# Tracing side-chain changes in a minibinder against a minor tail protein

Our target was a minor tail protein, or possibly one domain of it: MAGPTTNAEMRDRYERGLALTDGARGNVTTDAPANGADTVVTEDADAHVVTADGTNTVDLSSAAAEGREVTVVHDGGANTPTLSFTDADFVGTGPSNITTQGATATVLNIDGTASGWVVVATGSA

We started from this 67-residue minibinder: SPFEAFLRLLRGRSPRLTPIVERLLDAYPESRARAANPAASPNAPLLSEEKQEKIRERLRKVVEREQ

The site centred on target strands bearing Glu69, Leu108, Val118 and Val120, with loops supplying Glu66, Val91, Ile110 and Asp111. The binder faced it mainly with its second and third helices. Every structure and outcome here was computed from models of the complex, and none was measured.

## Trial 1: p.Leu24Tyr and p.Lys54Pro

With p.Leu24Tyr and p.Lys54Pro, predicted affinity decreased sharply. Binder Leu24 had rested against target Leu108, while Lys54 only grazed target Val91 and Gly92. The variant could not be placed reliably. Tyrosine may have crowded the interface, or proline may have disrupted the third helix, so we kept the starting design.

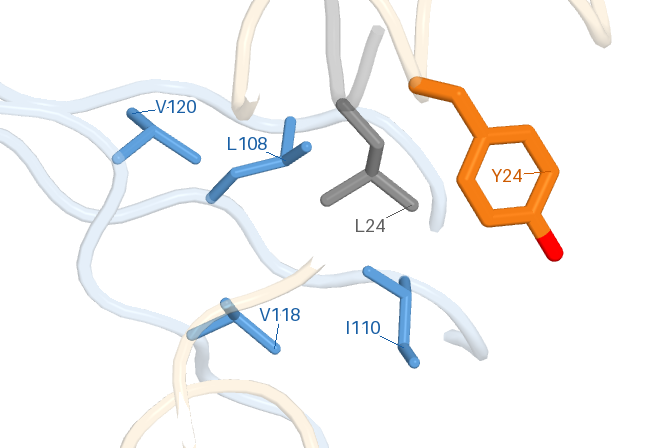
Here p.Leu24Tyr is overlaid on the earlier pose, with the old side chain gray, the new one orange, and target Leu108, Ile110, Val118 and Val120 blue. Only one of the repeated predictions is pictured each time, with dashes for its possible hydrogen bonds; the description keeps to bonds found in a majority of the models.

## Trial 2: p.Arg23Asn

The change p.Arg23Asn was predicted to be very harmful. In the second helix, binder Arg23 had lain across target Leu108 and Val120 and formed a salt bridge with Glu69. No dependable pose emerged, perhaps because short, neutral asparagine offered neither the reach nor the charge.

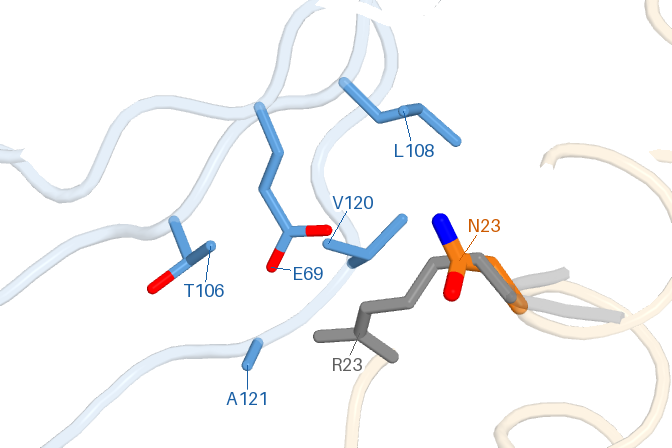
The change p.Arg23Asn is overlaid on the earlier pose near target Glu69, Leu108 and Val120.

## Trial 3: p.Asp26Val

The modelled interface improved with p.Asp26Val, which became the current lead. Neither side chain at this second-helix position held a steady target contact. Elsewhere, binder Arg34 gained a hydrogen bond to target Thr122, but no direct contact explained the gain.

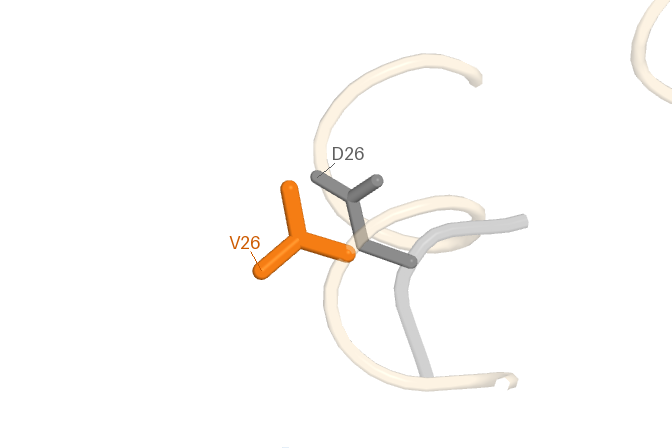
The change p.Asp26Val is shown with no target residue close enough to draw.

## Trial 4: p.Leu24Ala and p.Arg65Phe

Combining p.Leu24Ala and p.Arg65Phe gave what was expected to be a far weaker binder. Alanine shortened the side chain that had met target Leu108, and phenylalanine replaced a third-helix arginine that just brushed target Asp111. The pose became uncertain, and this trial could not separate the two changes.

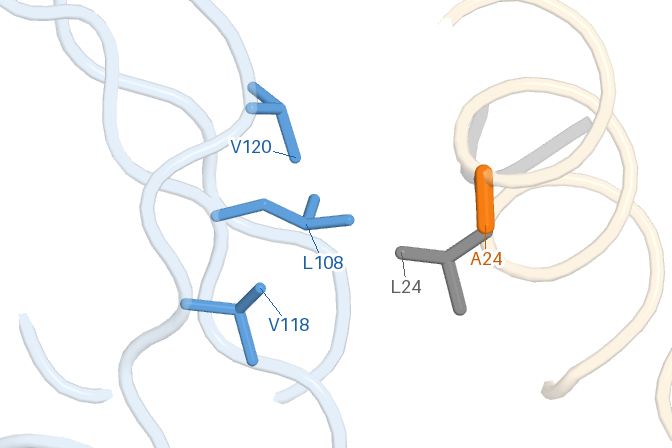
The change p.Leu24Ala is overlaid on the earlier pose near target Leu108, Val118 and Val120.

## Trial 5: p.Ser48Thr

Predicted affinity stayed about the same with p.Ser48Thr. This binder loop position made no lasting target contact as either residue, so the extra methyl group probably had little to affect. We kept serine.

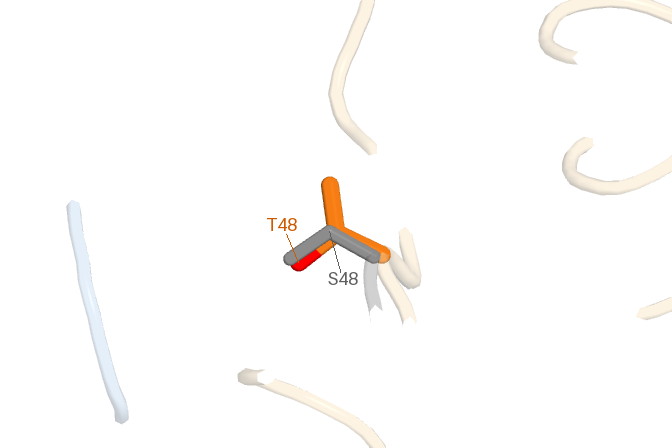
The change p.Ser48Thr is shown with no target residue within drawing range.

## Trial 6: p.Leu46Thr

The modelled interface deteriorated with p.Leu46Thr. From a binder loop, leucine had reached target Val119 and Ala121, whereas the smaller, more polar threonine held neither. Binder Tyr28 and Asn43 gained hydrogen bonds, but Arg34 lost its bond to target Thr122 and Lys51 its packing against target Thr93. The new bonds apparently did not compensate, and leucine stayed.

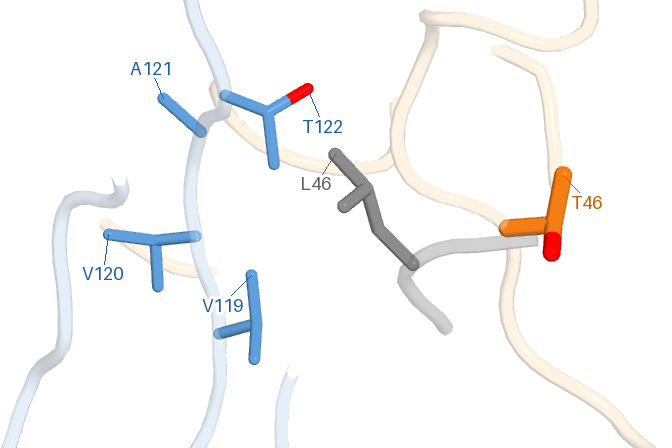
The change p.Leu46Thr is shown beside target Val119, Ala121 and Thr122.

## Trial 7: p.Glu30Ala

The change p.Glu30Ala was predicted to be harmless, though no advance, and was not kept. Neither residue engaged the target steadily from the second helix. The same binder Arg34 bond and Lys51 packing disappeared again, suggesting that neither was essential.

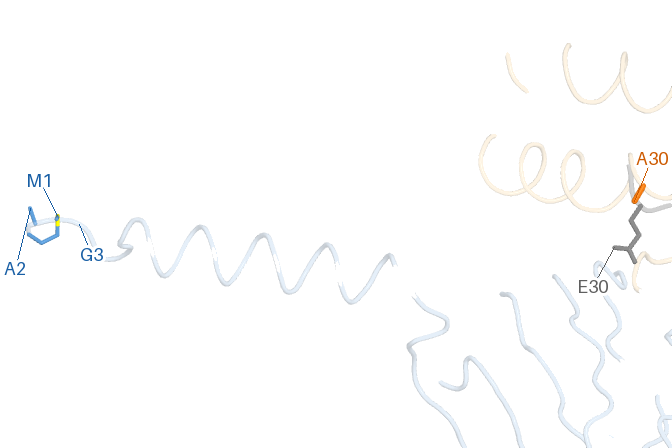
The change p.Glu30Ala is shown near target Met1, Ala2 and Gly3.

## Trial 8: p.Arg23Lys

With p.Arg23Lys, the design was expected to bind about as well as the current lead. Lysine preserved the salt bridge to target Glu69 and the packing against Leu108, but lost Val120, while binder Lys54 settled against target Val91. A long, positive side chain seemed to be what mattered. We retained arginine.

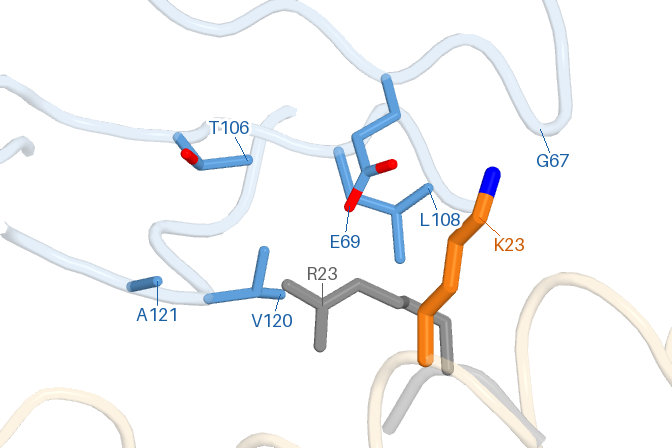
The change p.Arg23Lys is shown with target Glu69, Leu108 and Val120.

## Trial 9: p.Leu24Ala

On its own, p.Leu24Ala greatly decreased predicted affinity. The binder had no convincing placement once the leucine facing target Leu108 was trimmed, plausibly because this left a gap in the hydrophobic packing. This change alone could therefore account for the loss in trial 4.

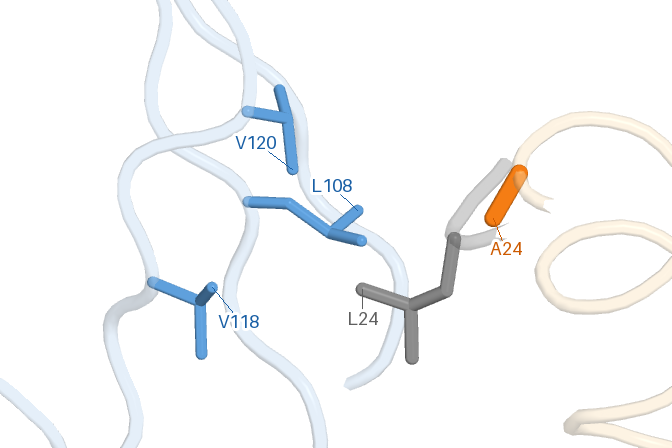
The single change p.Leu24Ala is overlaid on the earlier pose beside target Leu108, Val118 and Val120.

## Trial 10: p.Glu30Gln and p.Arg58Gln

Together, p.Glu30Gln and p.Arg58Gln were predicted to be severely harmful, leaving no trustworthy pose. In the third helix, binder Arg58 had packed against target Val91 and Ile110, paired with Asp111, and hydrogen-bonded to Thr113 and Ser115. Shorter, uncharged glutamine was unlikely to do all that. Since binder position 30 had tolerated alanine, losing the arginine was the likelier cause, though it was not tested alone.

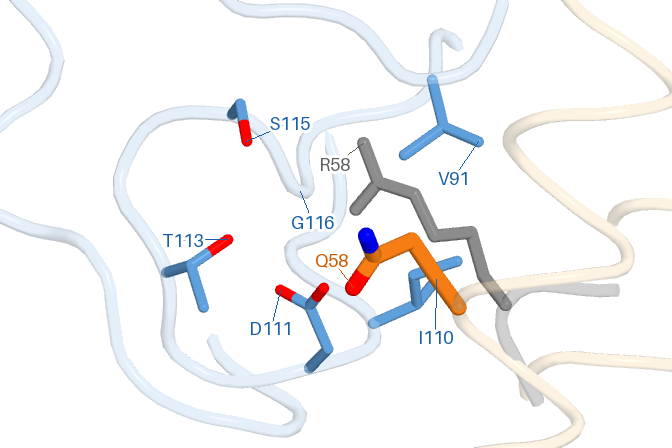
The change p.Arg58Gln is shown with target Val91, Ile110, Asp111, Thr113 and Ser115.

## Trial 11: p.Ile20His

The modelled interface deteriorated badly with p.Ile20His. Binder Ile20, in the second helix, had nestled against target Glu66, Gly67 and Ile110. A flat, polar ring probably suited that spot poorly, although the variant's position was too uncertain to show how.

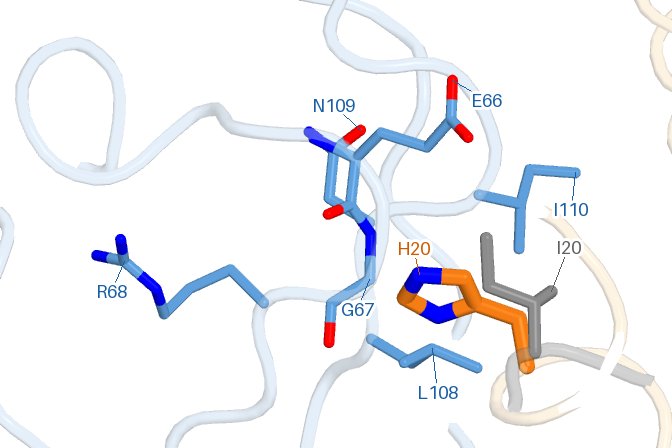
The change p.Ile20His is overlaid on the earlier pose near target Glu66, Gly67 and Ile110.

## Trial 12: p.Pro19Tyr and p.Lys51Met

Predicted affinity increased with p.Pro19Tyr and p.Lys51Met, and both entered the current lead. Binder Pro19 had made no steady contact, but tyrosine laid its ring against target Leu108 and hydrogen-bonded to Glu69. In the third helix, methionine exchanged lysine's packing and hydrogen bond at target Thr93 for packing against Gly92. Either change could have helped.

Elsewhere, binder Lys54 met target Val91, Arg34 lost target Thr122, and Leu46 lost target Ala121. Binder Glu66 also came near the like-charged target Glu66.

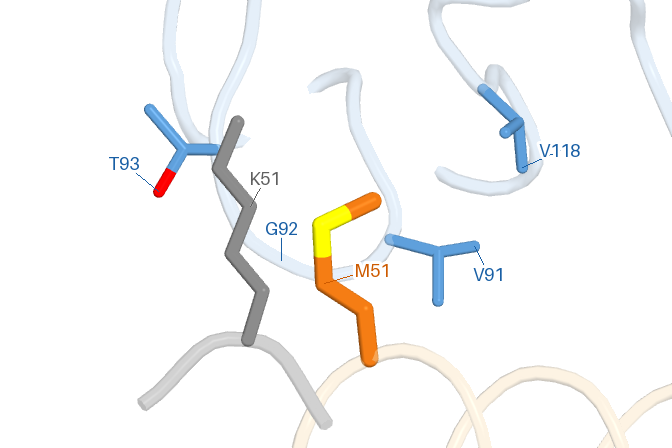
The change p.Lys51Met is shown with target Val91, Gly92 and Thr93.

## Trial 13: p.Tyr19Leu and p.Arg23His

The variant carrying p.Tyr19Leu and p.Arg23His was expected to be a much weaker binder. Leucine touched target Gly67 but lost tyrosine's contacts with Glu69 and Leu108. Histidine still packed against both and hydrogen-bonded to Glu69, but gave up the salt bridge and Val120. Both changes plausibly loosened the hold on this patch.

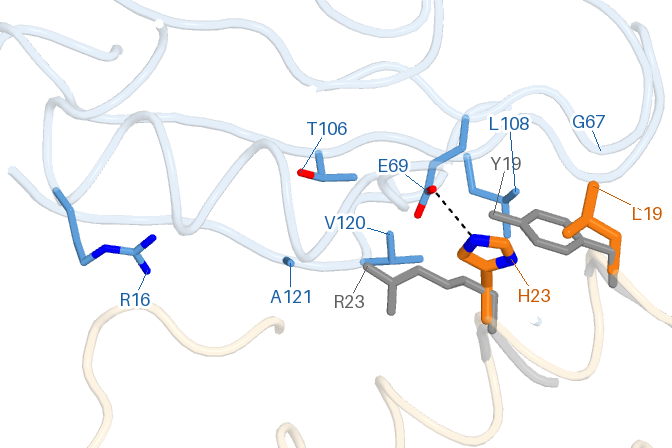
The changes p.Tyr19Leu and p.Arg23His are shown with target Gly67, Glu69, Leu108 and Val120.

## Trial 14: p.Leu24Phe and p.Arg58Phe

Introducing p.Leu24Phe and p.Arg58Phe cut predicted affinity steeply. One ring replaced the leucine against target Leu108, and the other removed the groups that had bonded to target Asp111, Thr113 and Ser115. No reliable complex emerged, and either crowding or lost polar bonds could have been responsible.

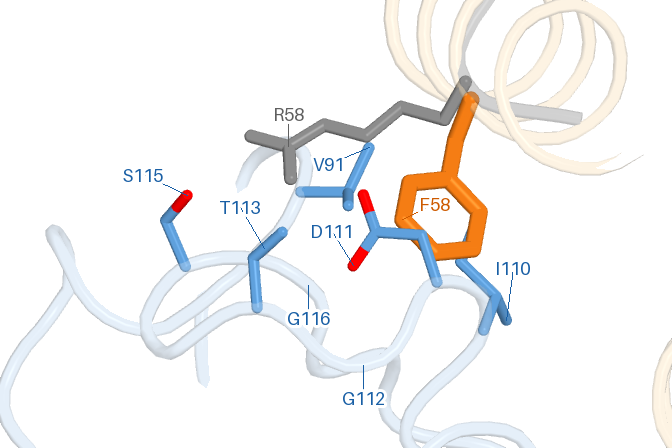
The change p.Arg58Phe is overlaid on the earlier pose near target Asp111, Thr113 and Ser115.

## Trial 15: p.Ile20Thr

The change p.Ile20Thr was predicted to be strongly harmful. Threonine kept target Ile110 but lost Glu66 and Gly67. The pose shifted, and binder Leu17 now met target Glu66. Taken with the histidine trial, this suggested that position 20 needed isoleucine's nonpolar bulk.

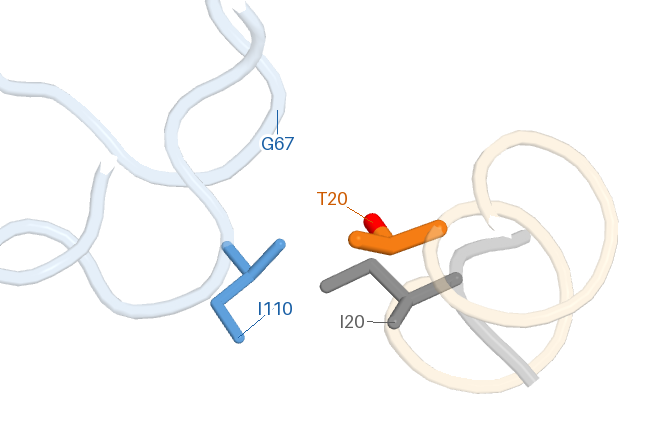
The change p.Ile20Thr is shown near target Gly67 and Ile110, with the old binder overlaid on the new pose.

## Trial 16: p.Pro15Met and p.Leu59Thr

With p.Pro15Met and p.Leu59Thr, the modelled interface deteriorated greatly, and the pose was unresolved. Binder Pro15, in the second helix, had only skimmed target Arg16, whereas Leu59, in the third, had packed against target Ile110. Losing that hydrophobic contact was a plausible cause, but replacing proline might also have altered the helix.

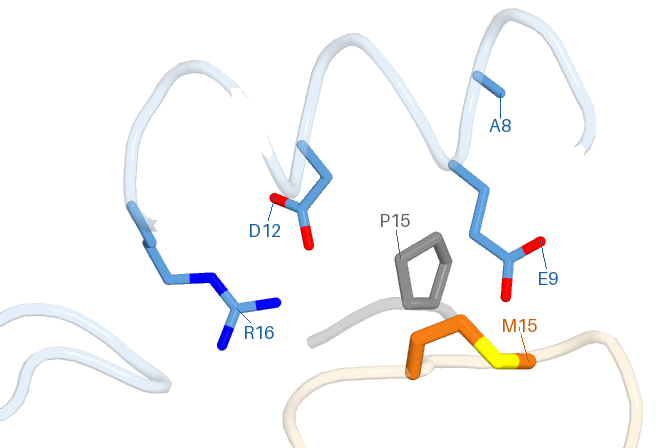
The change p.Pro15Met is overlaid on the earlier pose near target Ala8, Glu9, Asp12 and Arg16.

## Trial 17: p.Arg23Leu and p.Glu66Ser

A far weaker binder was expected from p.Arg23Leu with p.Glu66Ser. Serine removed a binder charge near target Glu66, which should have eased repulsion, but leucine could not form a salt bridge with target Glu69. The variant found no secure pose. Though not isolated here, loss of the positive charge fitted the other results at position 23.

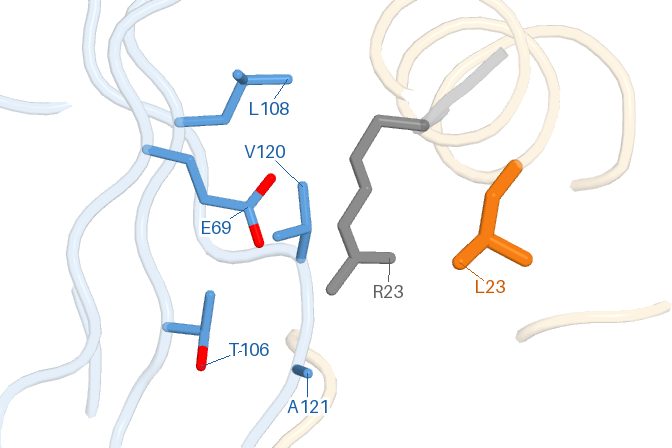
The change p.Arg23Leu is overlaid on the earlier pose near target Glu69, Leu108 and Val120.

## Trial 18: p.Glu22Ser and p.Lys54Glu

The pair p.Glu22Ser and p.Lys54Glu was predicted to be helpful, and we kept both. Binder position 22, in the second helix, had no steady contact before or after. Glu54 packed against target Val91 as lysine had, and binder Arg58 lost its packing against target Ser115. These contacts did not explain the improvement.

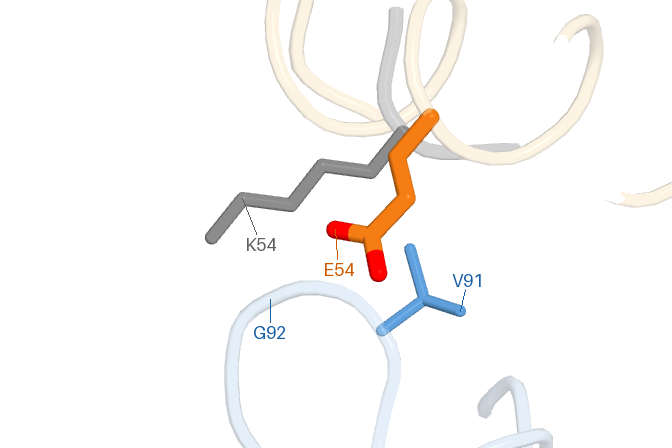
The change p.Lys54Glu is shown beside target Val91 and Gly92.

## The resulting design and what the target wanted

The best design carried p.Pro19Tyr, p.Glu22Ser, p.Asp26Val, p.Lys51Met and p.Lys54Glu: SPFEAFLRLLRGRSPRLTYIVSRLLVAYPESRARAANPAASPNAPLLSEEMQEEIRERLRKVVEREQ

It was expected to be a far stronger binder than the starting design, and its interface was modelled with confidence. Binder Pro15, Arg16 and Tyr19 now reached target Met10, loop residue Asn43 bonded to target Thr122 and Ser124, and Arg65 formed a salt bridge with target Glu66.

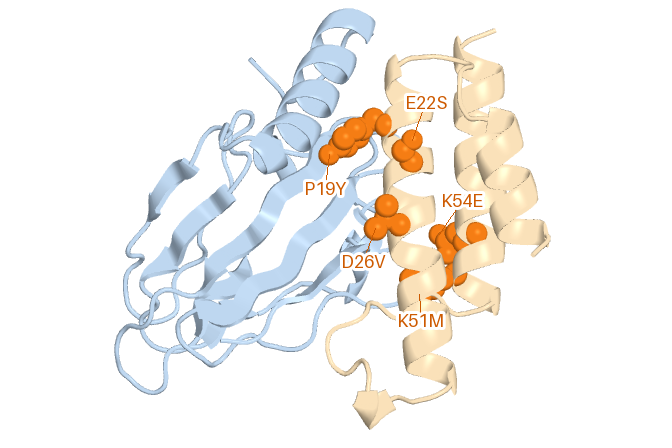
The final complex is shown with the target pale blue, the binder pale orange, and side chains that differ from the start as orange spheres.

The predictions favored a hydrophobic centre: binder Ile20 against target Gly67 and Ile110, Leu24 against Leu108 and, less certainly, Leu59 against Ile110. Around it they favored long, positive side chains, with arginine or lysine at binder position 23 for target Glu69, and probably arginine at 58 for the Asp111 loop. Tyr19 and Met51 were favored as a pair, and leucine was preferred to threonine at 46.

They disfavored polar residues at binder position 20, trimming Leu24, and removing the charge at 23. Every variant that put an aromatic ring at 24 or replaced Arg58 also fared poorly, although each carried a second change. The peripheral positions 22, 26, 30, 48 and 54 offered more room to explore, provided proline was treated with caution inside a helix.